The target is an Ltp family lipoprotein from Bacillota.

Target sequence: MQEKALHDDSVSVEYINALIKGIEYAKEMNMSKQRVYDQLSSDYGEQFSQDAAAWAVAHMSDIDWNANALAKAKFYRDDMHMSNNRVYQQLTSDYGERFTKEEADYAMAHIDSAD

Starting nanobody binder, numbered sequentially along the chain: EVQLVESGGGLVQPGGSLRLSCAASGRPLSSMVNAWYRQAPGKGRELVAGIVPDGITAYADSVKGRFTISRDNAKNTLYLQMNSLRPEDTAVYYCVAVSSSSYSSSSLEERRLKYWGQGTLVTVSS

Predicted complex (target, then binder):
Amino acid sequence: MQEKALHDDSVSVEYINALIKGIEYAKEMNMSKQRVYDQLSSDYGEQFSQDAAAWAVAHMSDIDWNANALAKAKFYRDDMHMSNNRVYQQLTSDYGERFTKEEADYAMAHIDSAD
Amino acid sequence: EVQLVESGGGLVQPGGSLRLSCAASGRPLSSMVNAWYRQAPGKGRELVAGIVPDGITAYADSVKGRFTISRDNAKNTLYLQMNSLRPEDTAVYYCVAVSSSSYSSSSLEERRLKYWGQGTLVTVSS
């Protein structure tokens, strides 16, 4: 028997929905952490509250954001035929993928790996 | 591969109680987001309760205070204790586990996002 009545630390189901949706975006679309937050909270996206979206991305510690950057880098180079300089700009741009510099650097360092 | 098998559904009178179980195999439930969804006749699926790896729980407003989600890590089993049942709780209840792992360097089974059970029917007689 759980002791829920003595210590209620539950959150709204909106928070769990945001987390599940955030994981979907990260794993299925290789989004950056910031783009996941944007997609969850945006009026043109999922419209979760900013608190739910922030909580969701804070609970996505098992996502490998470097691997997502690498997957996106390979897509831009191989499927979109971009130069390495253009790939890097697409990865880091506020109007692009919004990966951190560290994530984009990782991606470009590993772009020729056999993954 | 994660497999989820629900049990514990049945027919119950309003005000009664049921405990649903979801036995998992393949991976620890404690490493995933676990949830119970339900689907009433003619309606879409809705999230009823969830529990994340660190133990934080969430409940739909319609069930808060009546339903309790819990997890037994030794048995790798998720539970939903349903008290004070109402006719509107009538639905097929589904166990769901959501993997947040992005790596799959070891096996294909670690690449799947969501695992669903087959469902268990709960009928609350009017």

Nothing here rests on measured binding; every structure and outcome is a computed prediction.

Is E110R with L113F predicted to give stronger binding, weaker binding or no change? Weaker binding, so the starting sequence remains the working design. In the binder's CDR3 loop, Leu113 rests against target Ile23 and Glu24, while Glu110 has no lasting contact. The variant cannot be placed reliably on the target, leaving the cause open.

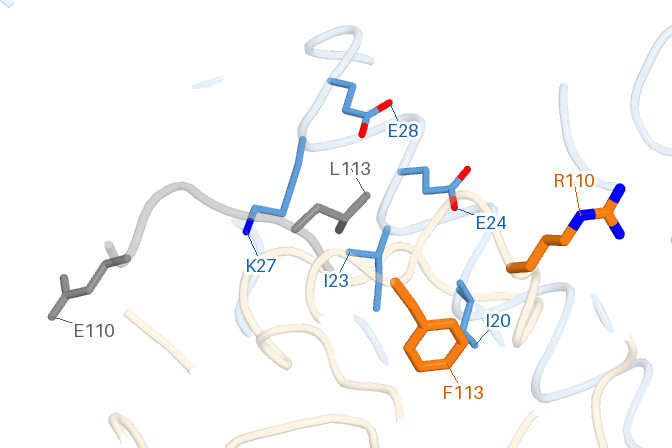
L113F and E110R are overlaid on the earlier pose near target Ile23 and Glu24, with old side chains gray, new ones orange and target residues blue. Only one of the repeated predictions is pictured each time, with dashes for its possible hydrogen bonds; the text goes by what most predictions agree on, which may be fewer bonds.

Compared with the working design, does V52L with R112S improve predicted binding? No, it declines. Binder Val52 in CDR2 grazes target Ile16, Leu19 and Trp55, and binder Arg112 in CDR3 just reaches target Lys27. The variant has no dependable pose, and these faint contacts do not explain the loss.

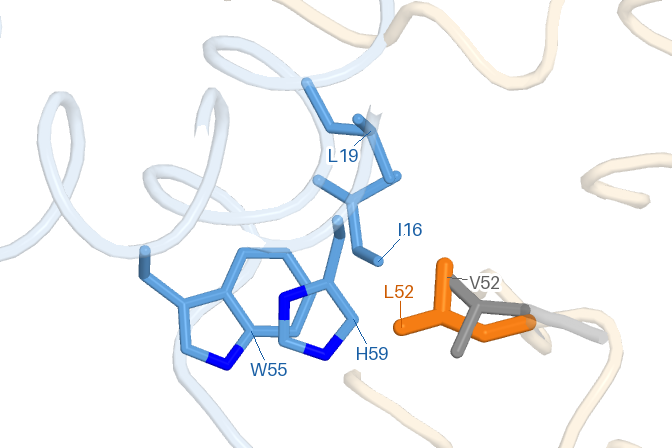
V52L is overlaid on the earlier pose beside target Ile16, Leu19 and Trp55.

Is the nanobody expected to bind better with V52L and A58M? No, worse. Binder Ala58 in CDR2 nestles against target Val11, Val13 and Ile16. Methionine may be too long for that spot, but the variant's placement is uncertain, and the extra bulk of binder Leu52 could also be responsible.

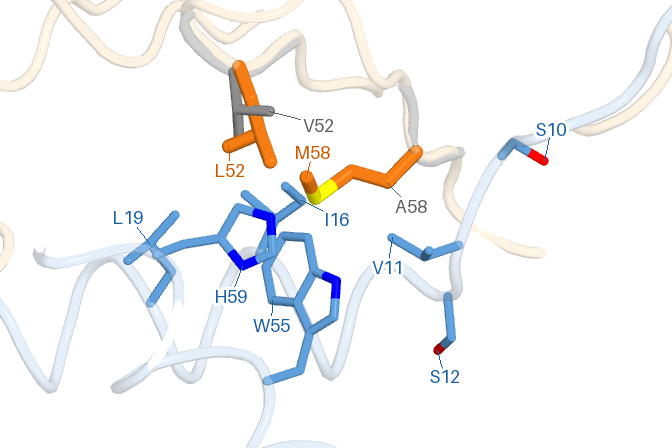
A58M and V52L are overlaid on the earlier pose near target Val11, Ile16 and Trp55.

Is the S100I variant modelled as a stronger binder than the working design? Yes, stronger, and it is carried forward. Binder Ser100 in CDR3 lies against target Ile23 and hydrogen-bonds to target Asp62. Isoleucine gives up that bond but keeps the Ile23 contact, while binder Ser99 gains a hydrogen bond to target Lys27. A larger nonpolar side chain probably suits this partly hydrophobic surface.

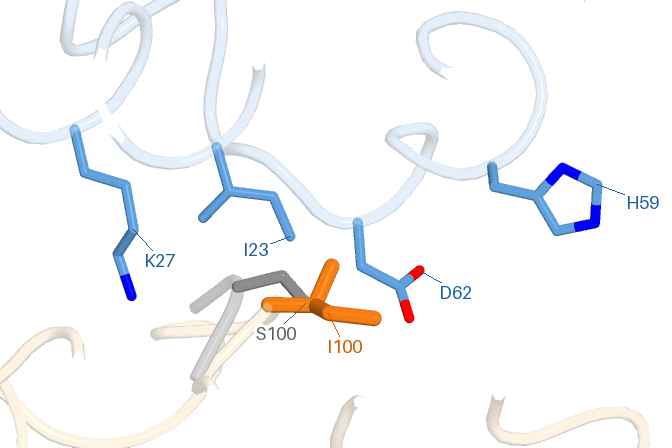
S100I is shown with target Ile23, Lys27 and Asp62.

Do G55S and Y59F make predicted binding stronger, weaker or no different? No different, and neither is kept. In the binder's CDR2, position 55 makes no steady contact as glycine or serine. Binder Tyr59 touches target His7 and Ser10, whereas phenylalanine keeps only Ser10, suggesting that the hydroxyl and the His7 contact add little.

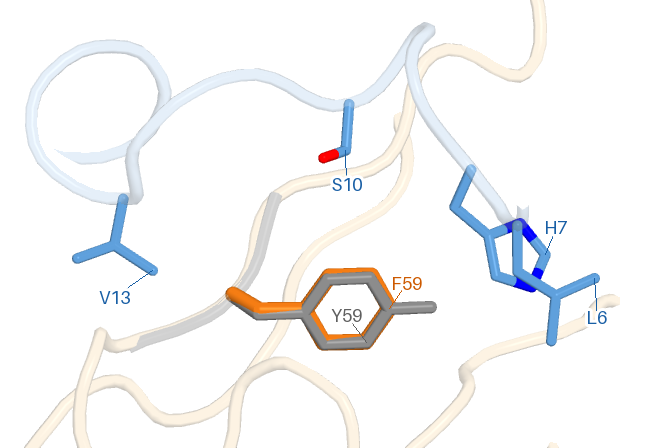
Y59F is shown with target His7 and Ser10.

Against the working design, does S31E with V98A improve computed binding? No, it declines sharply, and no reliable pose emerges. Binder Ser31 in CDR1 has no steady partner, but Val98 in CDR3 presses against target Ile20 and Ile23. Shrinking it to alanine plausibly strips away hydrophobic packing, although the new charge at position 31 may contribute.

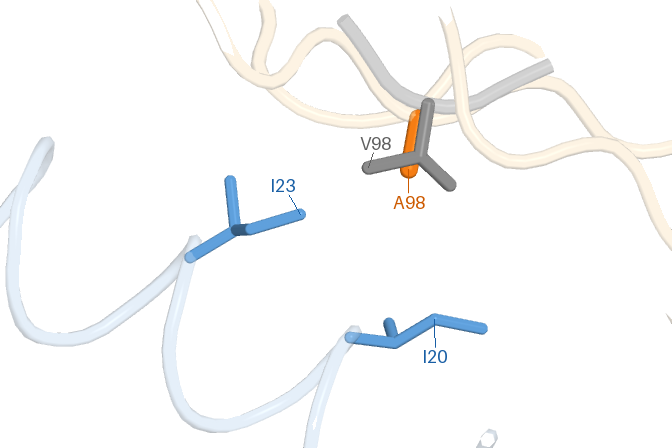
V98A is shown with target Ile20 and Ile23.

Is the working design predicted to bind better with E110R and L113F? Yes, better, and both are kept. Binder Leu113 contacts target Ile23, Glu24 and Lys27; the broader phenylalanine ring also reaches Glu28. Binder position 110 still has no steady contact, and Ser99 loses its added bond to target Lys27. The ring may supply the gain, but its effect is not isolated. This same pair fares worse without S100I, so a replacement's value can depend on the surrounding sequence.

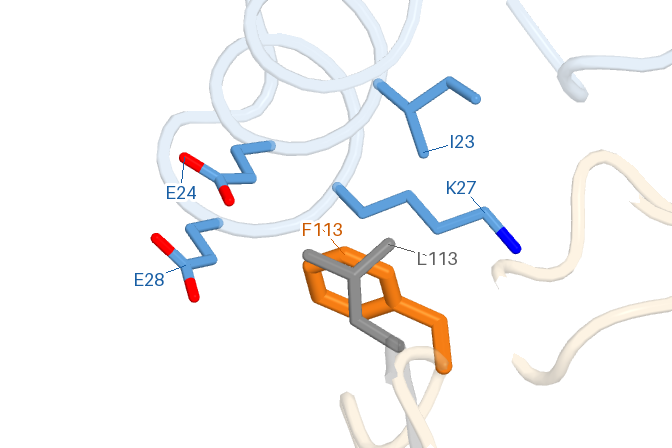
L113F is shown with target Ile23, Glu24, Lys27 and Glu28.

Is the A58K variant expected to be a stronger binder than the working design? No, far weaker, with no trustworthy placement. Lysine puts a long, charged side chain where binder Ala58 meets target Val11, Val13 and Ile16. Both its size and its charge probably conflict with this nonpolar patch.

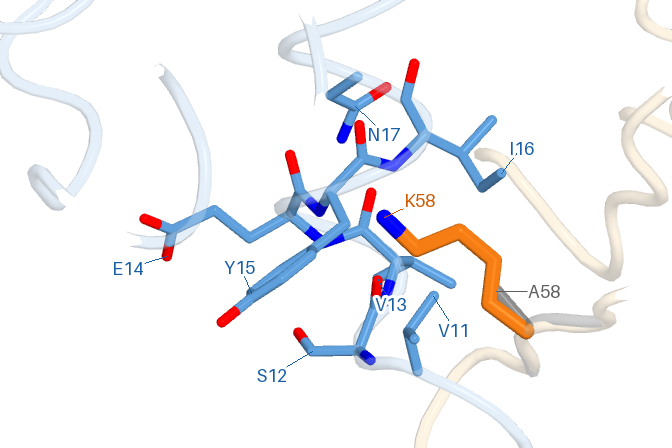
A58K is overlaid on the earlier pose near target Val11, Val13 and Ile16.

Where does the prediction put S101E: stronger, weaker or unchanged? Unchanged, so serine stays. Binder Ser101 in CDR3 only brushes target Lys27 and Asp62. Glutamate hydrogen-bonds to Lys27 through its backbone but forms no salt bridge, so its charge seems to go unused.

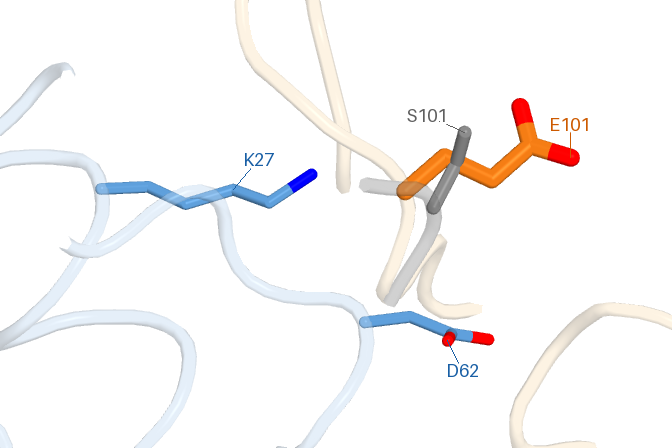
S101E is shown with target Lys27 and Asp62.

Relative to the working design, does Y59S with V98A improve modelled binding? No, it falls steeply, and the pose becomes uncertain. Both replacements trim binder side chains that touch the target: Tyr59 at target Ser10, and Val98 at target Ile20 and Ile23. A second large loss involving V98A points toward the valine's importance, though neither variant changes it alone.

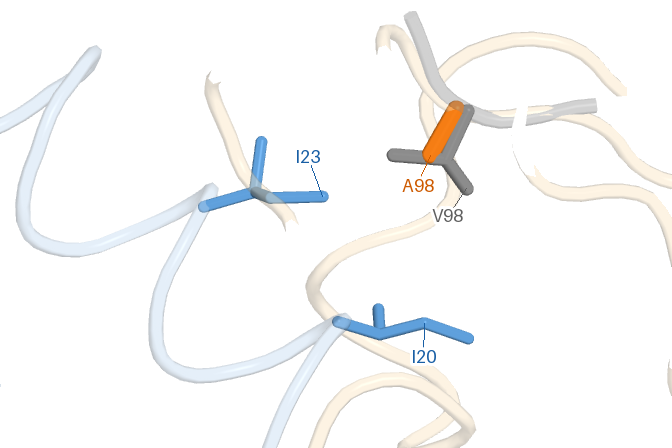
V98A is overlaid on the earlier pose beside target Ile20 and Ile23.

Is the nanobody predicted to bind better with A58W and Y59L? No, much worse, and it cannot be positioned with confidence. Tryptophan probably overcrowds the space that binder Ala58 fills against target Val11, Val13 and Ile16, consistent with the methionine and lysine variants. Losing the binder's Tyr59 ring beside target Ser10 may add to the cost.

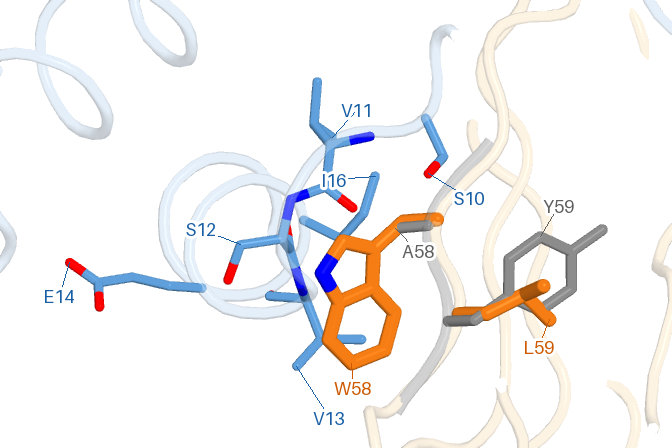
A58W and Y59L are overlaid on the earlier pose near target Ser10, Val11, Val13 and Ile16.

Is the variant with T57R and S102D a stronger predicted binder than the working design? Yes, stronger, and both are carried forward. In CDR2, binder Arg57 keeps threonine's backbone-to-backbone hydrogen bond with target Val11. In CDR3, binder Ser102 skims target Asp62 and Asp64, whereas aspartate skims Lys27 and Asp64. The new charges might help at a distance, but the contacts do not explain the gain.

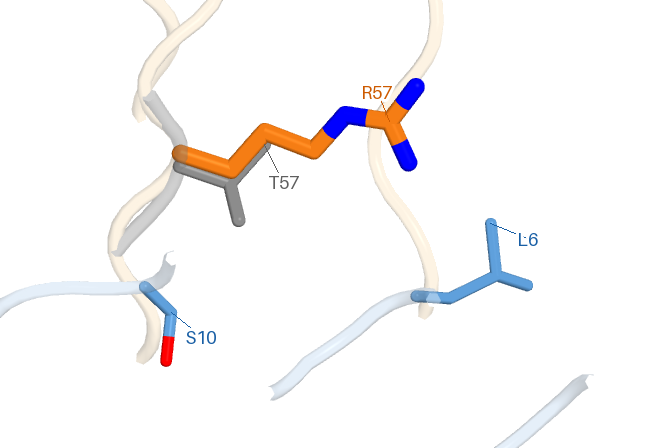
T57R is shown with target Leu6 and Ser10.

Do P28T and L108Q strengthen computed binding, weaken it or leave it unchanged? They leave it unchanged and are not kept. Binder positions 28 in CDR1 and 108 in CDR3 have no lasting target contact before or after, which likely explains why more polar side chains are tolerated.

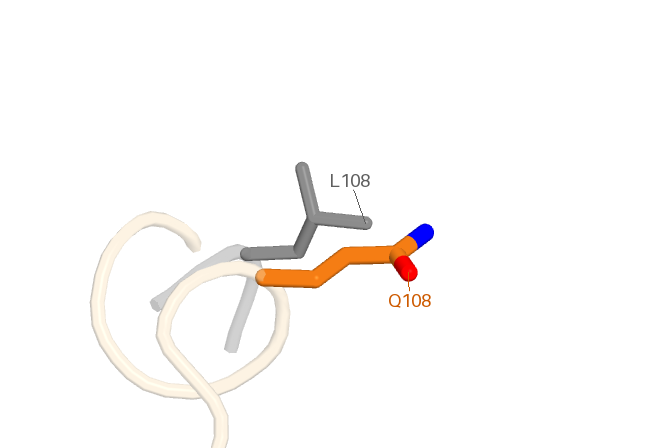
L108Q is shown with no target residue near enough to draw.

Compared with the working design, does M32L with I100L improve predicted binding? No, it declines. Binder Ile100 now lies against target Asp62 and Ile63, with a backbone hydrogen bond to target Lys27. Leucine keeps these and adds target Ile23 and Met60, while binder position 32 in CDR1 has no steady contact either way. Wider contact evidently does not guarantee a gain.

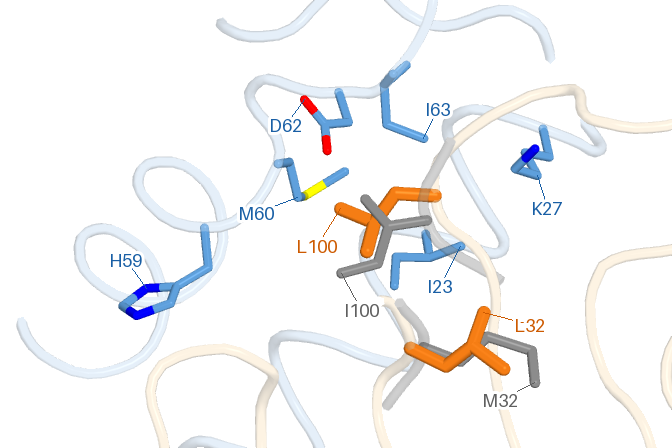
I100L and M32L are shown with target Ile23, Met60, Asp62 and Ile63.

Is the nanobody expected to bind better with I100L and L108Q? No, about the same, so the working design stands. Binder Leu100 again adds target Ile23 and Met60, and binder Gln108 finds no steady partner. This suggests that leucine is tolerated and that M32L causes the preceding loss, perhaps by altering packing within the nanobody.

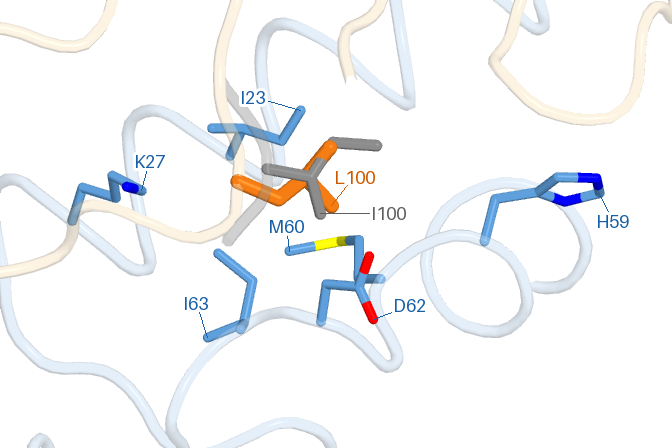
I100L is shown with target Ile23, Lys27, Met60 and Ile63.

Is the variant with R57I and F113M modelled as a stronger binder than the working design? No, far weaker. Binder Ile57 loses the backbone hydrogen bond to target Val11, and neighboring Tyr59 no longer rests on target Ser10. Binder Met113 keeps target Ile23, Glu24 and Lys27 but misses Glu28. Contacts loosen in both loops, so either replacement could be responsible.

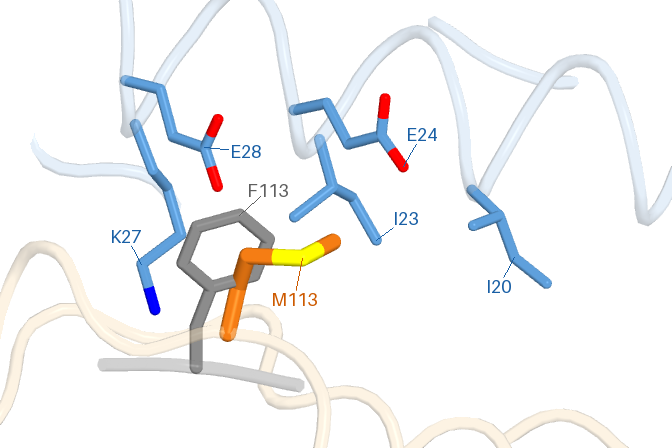
F113M is shown with target Ile23, Glu24, Lys27 and Glu28.

Is S99D predicted to give stronger binding, weaker binding or no change? No change, and serine is retained. In CDR3, binder Asp99 keeps the backbone bond to target Lys27 and adds a salt bridge to it. Binder Ile100 gains target Ile23, and binder Asp102 gains a backbone bond with target Asp62 and contact with Ile63. However, binder Val98 loses target Ile23, and Ile100 loses its bond to target Lys27. These changes may cancel out.

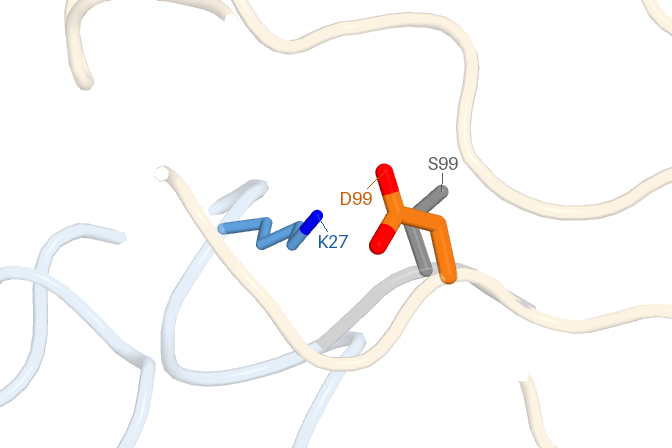
S99D is shown with target Lys27.

Against the working design, does G50Y with S105G improve expected binding? No, it drops greatly, leaving no dependable pose. Binder Gly50 in CDR2 lightly touches target Ile16, and binder Ser105 in CDR3 grazes target Asp115. A tyrosine ring may not fit where glycine sits, though added flexibility at position 105 could also hurt.

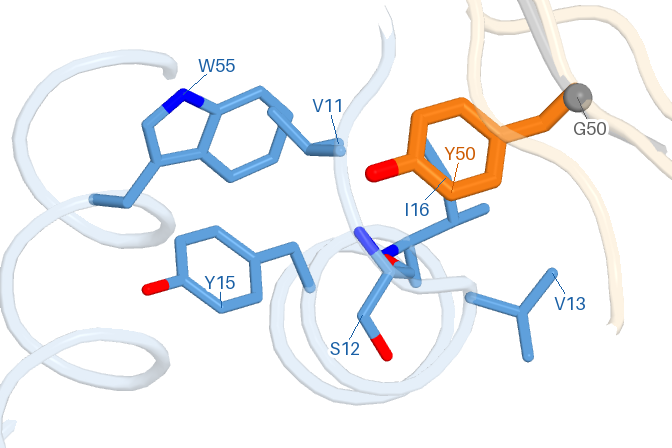
G50Y is overlaid on the earlier pose near target Val11, Ile16 and Trp55.

The best design overall carries T57R, S100I, S102D, E110R and L113F. It is predicted to bind far better than the starting nanobody, with moderate confidence in the modelled interface.

Final sequence: EVQLVESGGGLVQPGGSLRLSCAASGRPLSSMVNAWYRQAPGKGRELVAGIVPDGIRAYADSVKGRFTISRDNAKNTLYLQMNSLRPEDTAVYYCVAVSISDYSSSSLERRRFKYWGQGTLVTVSS

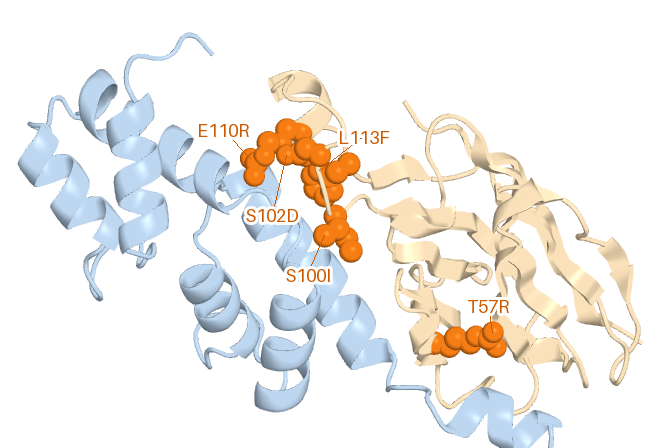
The whole final complex shows the target in pale blue and the binder in pale orange, with side chains that differ from the start as orange spheres.

The predictions favor a binder that fits closely over this target's nonpolar surface. Binder Leu47, Ile56 and Ala58 together cover target Val11, Val13 and Ile16, while binder Val33 and Val98 cover target Leu19, Ile20 and Ile23. Position 58 appears to need a small side chain, as may position 50, and position 98 seems to need more hydrophobic bulk than alanine offers. A branched nonpolar residue is favored at 100. With isoleucine there, an aromatic ring at 113, tested together with Arg110, is favored too.

Polar links complete the modelled interface: backbone hydrogen bonds from binder Arg57 to target Val11 and from binder Ser99 and Ile100 to target Lys27, a hydrogen bond between binder Asp54 and target His59, and a salt bridge between binder Lys114 and target Glu24. The predictions favor Arg57 and Asp102 as a pair, but show no benefit from acidic side chains at binder positions 99 or 101. They argue against bulk or charge at 58 and, less certainly, against enlarging Gly50, trimming Val98, replacing Met32 with leucine or disturbing the backbone pairing at 57.